# Antibody replacements at the surface of ThiS

A glutamate on a helix stands out in this site, approached by all three heavy-chain binding loops of the starting antibody Fv. It belongs to the target, the sulfur carrier protein ThiS from a BD1-7 clade bacterium.

Target sequence: MIDVSINDQKRTFDGPLSIEAVLEETGYEARKVAVAINTNFVPRSGYAEAIIKAGDKIDILAAVQGG

Starting design: VH: QVQLQQSGGGSVKPGGSLKLSCSASGFKVINSAMSWVRQTPEKRLEWVASMYVDGNIKYPDTVKGRFTISRDTVKNIVYLQMSSLRSEDTAMYYCVRIRRSESYWGQGTTVTVSS VL: DVLLTQTPLSLPVSLGEQASISCRSSQSLVDSGRKNNLEWYLQKPGQSPKLLIYKVSNRASGVPDRFSGSGSGTDFTLKISRVEAEDLGIYYCFQRGYSPWTFGGGTKLEIK

Predicted structure:
Amino acid sequence: MIDVSINDQKRTFDGPLSIEAVLEETGYEARKVAVAINTNFVPRSGYAEAIIKAGDKIDILAAVQGG
Amino acid sequence: QVQLQQSGGGSVKPGGSLKLSCSASGFKVINSAMSWVRQTPEKRLEWVASMYVDGNIKYPDTVKGRFTISRDTVKNIVYLQMSSLRSEDTAMYYCVRIRRSESYWGQGTTVTVSS
Amino acid sequence: DVLLTQTPLSLPVSLGEQASISCRSSQSLVDSGRKNNLEWYLQKPGQSPKLLIYKVSNRASGVPDRFSGSGSGTDFTLKISRVEAEDLGIYYCFQRGYSPWTFGGGTKLEIK
Repeated sequence: MIDVSINDQKRTFDGPLSIEAVLEETGYEARKVAVAINTNFVPRSGYAEAIIKAGDKIDILAAVQGG
Repeated sequence: QVQLQQSGGGSVKPGGSLKLSCSASGFKVINSAMSWVRQTPEKRLEWVASMYVDGNIKYPDTVKGRFTISRDTVKNIVYLQMSSLRSEDTAMYYCVRIRRSESYWGQGTTVTVSS
Repeated sequence: DVLLTQTPLSLPVSLGEQASISCRSSQSLVDSGRKNNLEWYLQKPGQSPKLLIYKVSNRASGVPDRFSGSGSGTDFTLKISRVEAEDLGIYYCFQRGYSPWTFGGGTKLEIK
């Protein structure tokens, strides 16, 4: 079990997840958000490789990507 | 091991209501996105509801306003409340946990809506 | 909505033959910075659908290597190099990159 915060709310997952997987579990569309882990921006191209760890602070902010 | 055990189906007349249950084991539903998918008699698969970890809910327009997904995080159960049922809602309803490389489906519950 | 069109609708084969199933999407499944979110499922008679392939070409755990997926954008293919009796059933492609999530219409693999 891994405990993190997402937008200042405590969340628990049953194993390590990538940011891509976190977005799927929380219902965010990757193309519509910006993500930071512990204040460090995660580029969209890195979502599949950015693995969350226990104690991480994750910020998911609305962003609109133009066509 | 992840298991999804379903119950609650049956036959109703048009305009009726049913509530489906999906009991989860091997994980906690509060920590996972959960979905419902139905299979029509013609074997078409249709997504009908998702509830996400943060409590966000999505429905396709075909069921929006008539179906409600909910969960009981103490009993570890996901529900699908169906109302204003139509004959086209006749299907096998599956409770589903979709993860990137994994997909877990319940055994299915038959709903029949007919005069 | 994203329409997934599968061909053929029915695919009779002899055991040991190769099978090929096509799935065409009405919209590109590629997005900037993301991979195609195209999956393949097999539903054997009397069973729930089971995941075979995720993200176009990755086999799910326990799926034999005679199953392979390929494609990009709008055109996707599932191939079975040598069909076995346990492979019979209905195959579905599935996308969950766009809401609503949509499935292809199914391809029934059956013995000639």

Every structure and binding outcome here is predicted, and none is measured. Numbering runs sequentially along each chain. Binder residues are marked HC (heavy chain) or LC (light chain), and unmarked residues belong to the target.

At the start, that glutamate, E25, hydrogen-bonds with the backbones of HC A33 and HC V53 and forms a salt bridge with HC R99. Each variant is built on and compared with the baseline, the best design so far.

## The heavy-chain loops around T12 and E25

Problem: Can HC N31L be regarded as beneficial for engaging the target?

Solution: No, it is predicted to be inconsequential. In CDR-H1, asparagine rests against T12. Leucine keeps that contact and reaches M1, while the salt bridge from LC D31 to R31 disappears. Gain and loss may cancel, and the baseline stays.

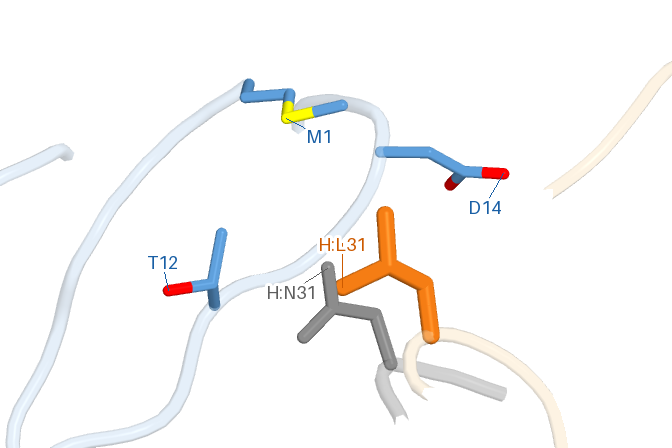
HC N31L near M1, T12 and D14, with the old side chain gray, the new one orange and target residues blue. Dashes in these pictures mark polar contacts in a single prediction; some don't hold up in repeat predictions, and the text doesn't count them.

Problem: Should HC V53N with LC G33N go into affinity maturation?

Solution: No, the pair is predicted to undermine binding. HC V53 in CDR-H2 lies against E25, and LC G33 in CDR-L1 only grazes S45. The variant cannot be placed reliably on the target. A polar amide may suit the valine's position poorly, but either replacement could be responsible.

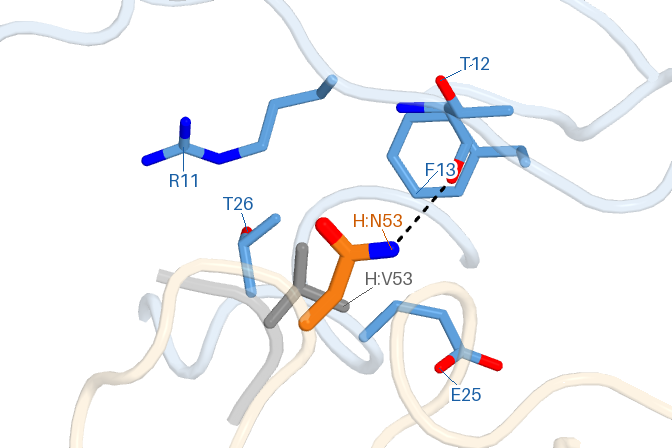
HC V53N with R11, T12, F13, E25 and T26.

Problem: Does HC V53I with LC S32V make the binder stickier?

Solution: Yes, it is modelled as stickier, and both replacements enter the baseline. HC I53 keeps the backbone-to-backbone hydrogen bond with E25 and extends its packing to R11, F13 and T26, spanning strand and helix. LC S32 brushes R44, whereas LC V32 has no lasting contact, and the LC D31 bridge to R31 is lost. Isoleucine's extra carbon is the likelier source of the gain, though neither replacement is tested alone.

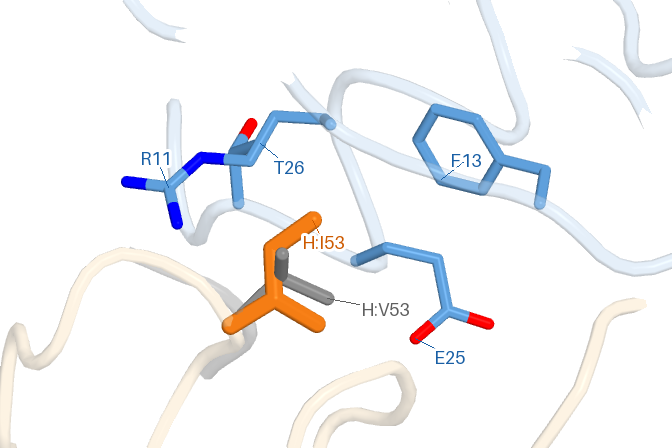
HC V53I with R11, F13, E25 and T26.

Problem: What is the binding verdict on HC A33N with HC R100I?

Solution: Unfavorable, with much weaker predicted binding. In the baseline, HC A33 in CDR-H1 sits against E25 and HC R100 in CDR-H3 against A21. The variant has no dependable binding arrangement. Crowding at E25 or losing a positive charge beside an acidic helix could each explain this.

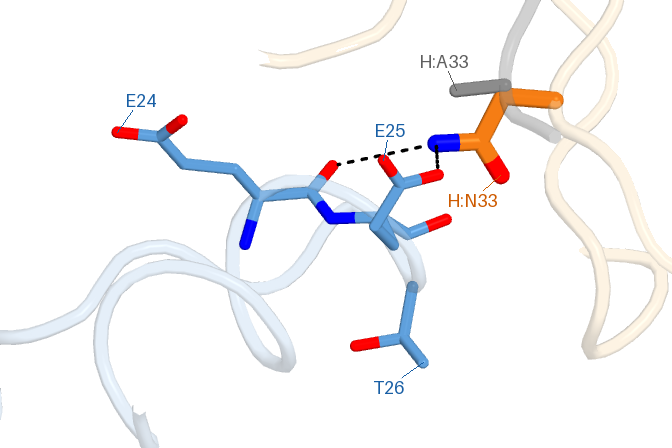
HC A33N with E24, E25 and T26.

Problem: Determine whether HC R99F retains, exceeds or falls short of the baseline's binding.

Solution: It exceeds it in the prediction and is carried forward. This CDR-H3 arginine bridges to D14 and E25, while phenylalanine lies along A21, E24 and E25. HC R97 switches its salt bridge from D14 to E25, and the HC R100 backbone gains a hydrogen bond to E24. The ring seems to cover the helix's nonpolar atoms while a neighbor takes over the charge pairing.

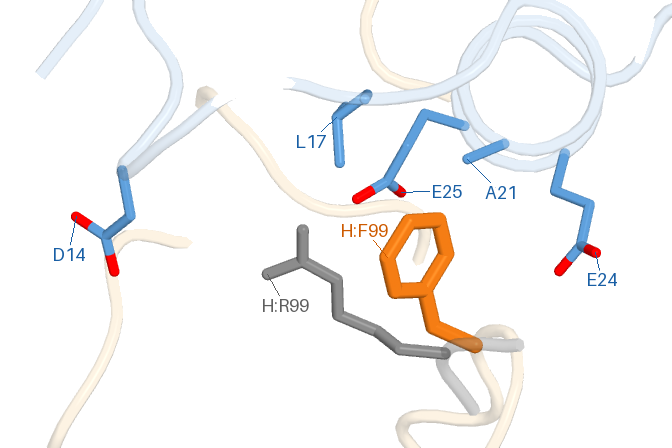
HC R99F with D14, L17, A21, E24 and E25.

## The end of the helix and the following loop

Problem: Is HC Y52S beneficial for engaging the target?

Solution: No, it is predicted to be strongly detrimental. The CDR-H2 tyrosine covers E25, T26 and G27, and with serine no trustworthy placement emerges. Glycine leaves the target backbone accessible to a flat ring, which a short serine probably cannot replace.

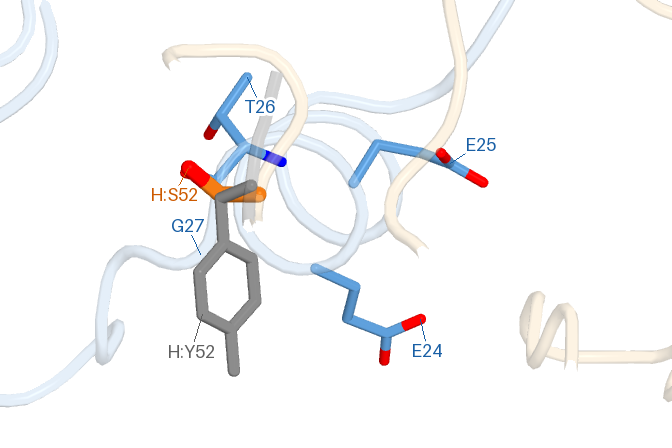
HC Y52S with E24, E25, T26 and G27.

Problem: Should LC S99R go into affinity maturation?

Solution: It is optional, since predicted binding seems unaffected. In CDR-L3, the serine's backbone hydrogen-bonds to E29. Arginine forms a salt bridge with E29 and bonds to the G27 backbone, while HC K58 loses its own bond there and HC F99 gains contact with L17. This looks like an exchange of similar interactions, and the baseline keeps serine.

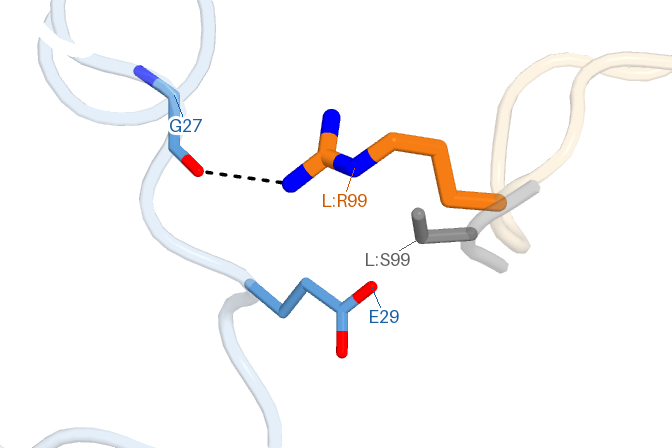
LC S99R with G27 and E29.

Problem: Does HC Y52G make the binder stickier?

Solution: No, it is modelled as far less sticky. Glycine removes the whole side chain that covers E25 through G27, and the binder's position becomes uncertain. Together with the serine result, this suggests that the ring helps seat the antibody.

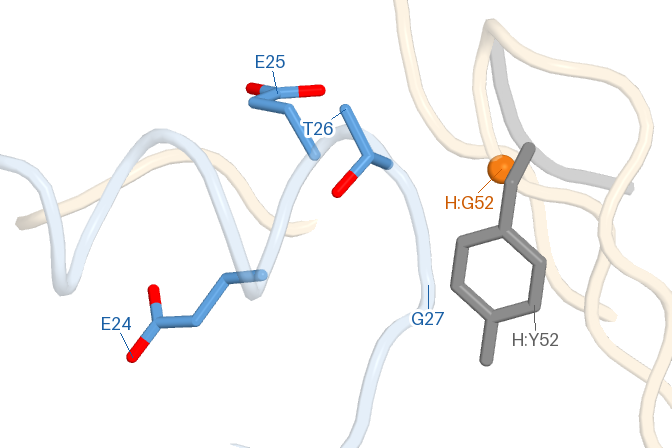
HC Y52G with E24, E25, T26 and G27.

Problem: What is the binding verdict on LC Y98F?

Solution: Indifferent, with no real change predicted. Either ring at this CDR-L3 position leans on R31, so the hydroxyl appears dispensable. HC F99 also picks up L17 without evident benefit, and the baseline stays.

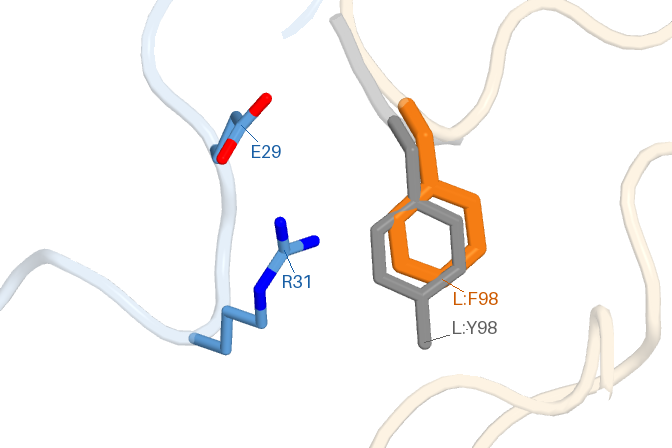
LC Y98F with E29 and R31.

## Where the strands meet the helix

Problem: Determine whether HC N31H retains, exceeds or falls short of the baseline's binding.

Solution: Its predicted binding falls far short. In this baseline, asparagine only skims T12 and E25. Histidine reaches M1, but the HC I53 backbone loses a hydrogen bond to R11 and HC R97 loses its bridge to E25. Leucine also reaches M1, harmlessly in the starting design, so the damage more plausibly comes from these losses elsewhere.

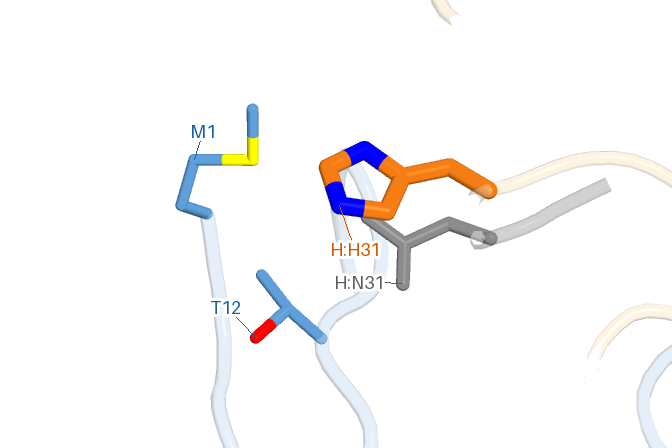
HC N31H with M1 and T12.

Problem: Can HC I30M with HC Y52N be regarded as beneficial?

Solution: No, the pair is predicted to be detrimental. HC I30 in CDR-H1 has no stable contact, whereas HC M30 bonds to R11 through its backbone. HC N52 keeps only G27 of the tyrosine's partners. The neighbors rearrange: HC A33 now bonds to the E25 backbone and shifts its packing to T26, while HC I53 gains a backbone bond with T26 and leaves F13. Losing the ring is a plausible cause, though not an isolated one.

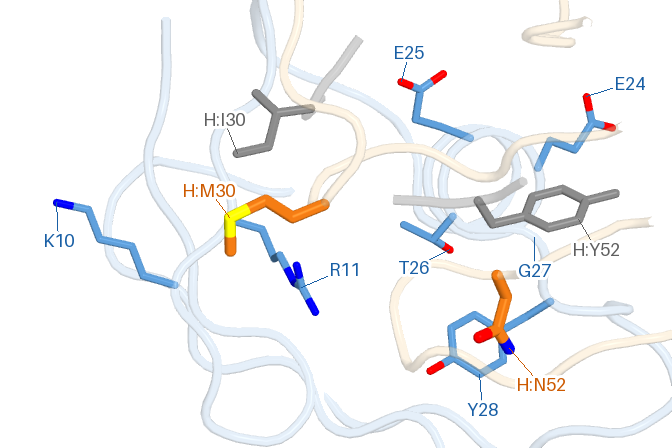
HC Y52N and HC I30M with K10, R11 and E24 through Y28.

Problem: Should HC D54L go into affinity maturation?

Solution: Yes, it is predicted to boost binding greatly, and it joins the baseline. The CDR-H2 aspartate makes only glancing contact with R11, T26 and Y28, despite its salt bridge to R11 in the starting design. Leucine nestles among I6, Q9, R11 and T26. In addition, the HC I30 backbone bonds to R11, HC N31 settles against T12, and HC R100 bridges to E20. Apparently I6 and the carbon-rich parts of its polar neighbors form a patch that rewards a hydrophobic group more than a complementary charge.

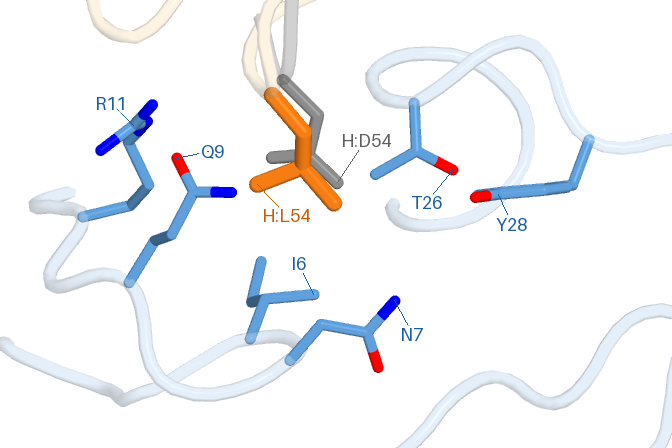
HC D54L with I6, N7, Q9, R11, T26 and Y28.

Problem: Does HC L54Q make the binder stickier?

Solution: No, it is computed to be much less sticky. Glutamine hydrogen-bonds to R11 and the I6 backbone but keeps leucine's packing only at T26. The contacts just gained by HC I30, HC N31 and HC R100 vanish too. New hydrogen bonds probably fail to repay the lost packing and the cost of taking an amide out of water.

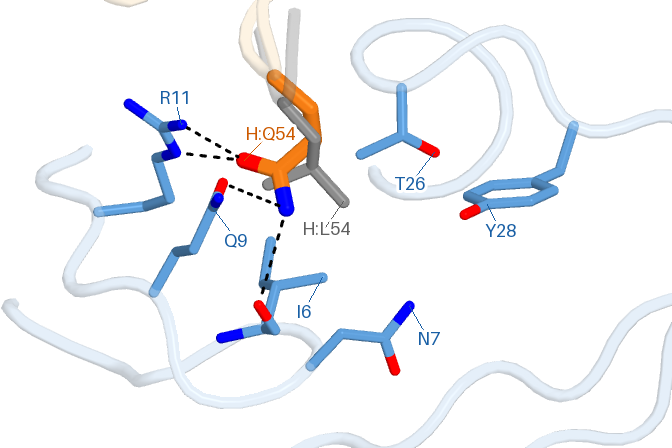
HC L54Q with I6, N7, Q9, R11, T26 and Y28.

## The acidic face of the helix

Problem: What is the binding verdict on HC A33N with LC R96A?

Solution: Unfavorable, with weaker binding expected. HC N33 keeps the backbone bond to E25 but loses alanine's packing, and LC A96 in CDR-L3 gives up the salt bridge to E24. HC R97 also loses its E25 bridge, and HC F99 leaves E24. Both variants containing HC A33N fare poorly, but each also removes an arginine, so the cause remains unresolved.

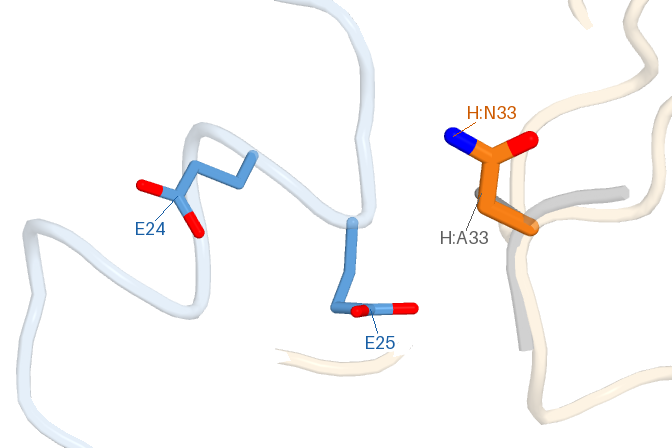
HC A33N with E24 and E25.

Problem: Determine whether LC K35R retains, exceeds or falls short of the baseline's binding.

Solution: It is predicted to retain it, and lysine stays. The CDR-L1 lysine bridges to E20, whereas arginine finds no consistent partner. That bridge seems to contribute little, perhaps because HC R100 also pairs with E20.

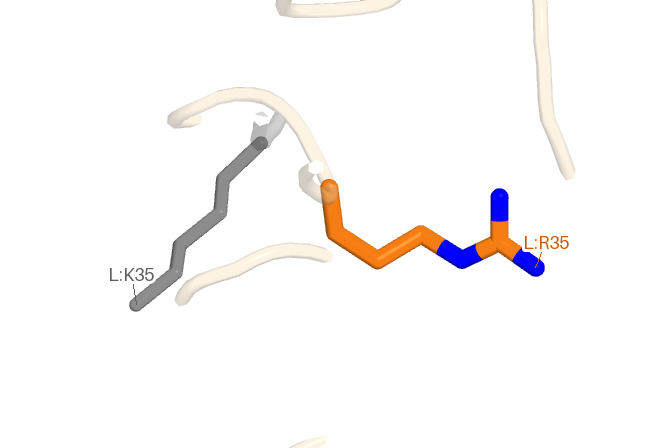
LC K35R, with the old binder laid onto the new pose and no target residue near enough to draw.

## CDR-H2 against E25 and T26

Problem: On the current baseline, can HC Y52G be regarded as beneficial?

Solution: No, it is again predicted to be detrimental. The tyrosine's cover over E25, T26 and G27 shrinks to faint contact with E25 and T26. The penalty is milder than before, possibly because HC L54 now helps hold the loop in place.

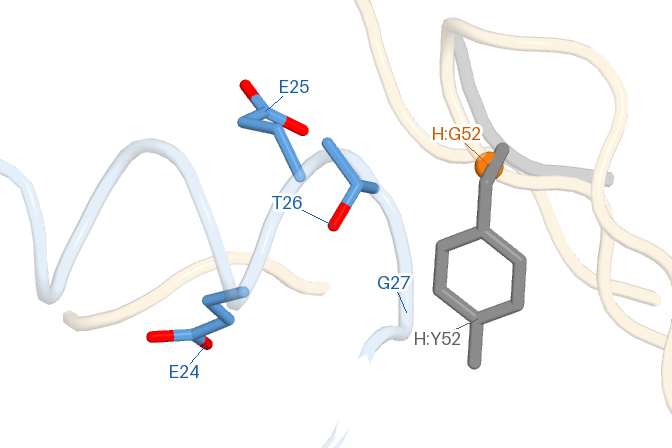
HC Y52G with E24, E25, T26 and G27.

Problem: Should HC I53L go into affinity maturation?

Solution: No, it is expected to undermine binding. Leucine keeps isoleucine's backbone bonds and its packing against R11, F13, E25 and T26, so the local contacts do not explain the decline. Elsewhere, HC R100 loses its bridge to E20. Moving the side chain's branch point may subtly alter how the antibody sits.

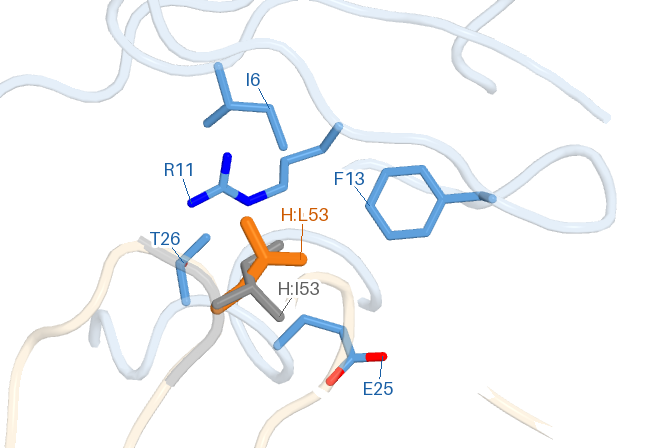
HC I53L with I6, R11, F13, E25 and T26.

## The whole interface

The best design carries HC V53I, HC D54L, HC R99F and LC S32V. It is predicted to bind far better than the start, and its interface is modelled with confidence.

Final design: VH: QVQLQQSGGGSVKPGGSLKLSCSASGFKVINSAMSWVRQTPEKRLEWVASMYILGNIKYPDTVKGRFTISRDTVKNIVYLQMSSLRSEDTAMYYCVRIFRSESYWGQGTTVTVSS VL: DVLLTQTPLSLPVSLGEQASISCRSSQSLVDVGRKNNLEWYLQKPGQSPKLLIYKVSNRASGVPDRFSGSGSGTDFTLKISRVEAEDLGIYYCFQRGYSPWTFGGGTKLEIK

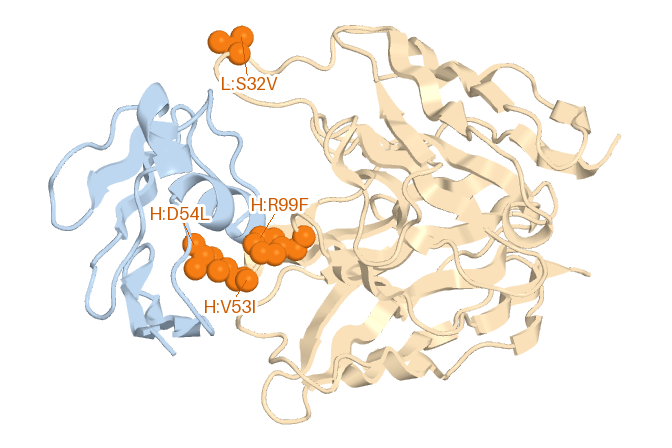
The final complex, with the target pale blue, the binder pale orange and side chains that differ from the start as orange spheres.

The predictions favor nonpolar packing on this outwardly charged site. CDR-H2 carries much of it, with an aromatic ring at HC 52 over the helix end, isoleucine at HC 53 between F13 and E25, and leucine at HC 54 against I6 and its neighbors. Phenylalanine at HC 99 covers the helix.

Around this packing, the preferred design holds E25 through the backbones of HC A33 and HC I53 and the charge of HC R97, while HC R100 and LC R96 pair with E20 and E24, respectively. The replacements tried at LC 35, LC 98 and LC 99 make little predicted difference.

The predictions argue against small side chains at HC 52, leucine at HC 53, aspartate or glutamine at HC 54, and histidine at HC 31. On the less certain evidence of paired replacements, they also favor keeping HC 33 small and preserving the arginines at HC 100 and LC 96.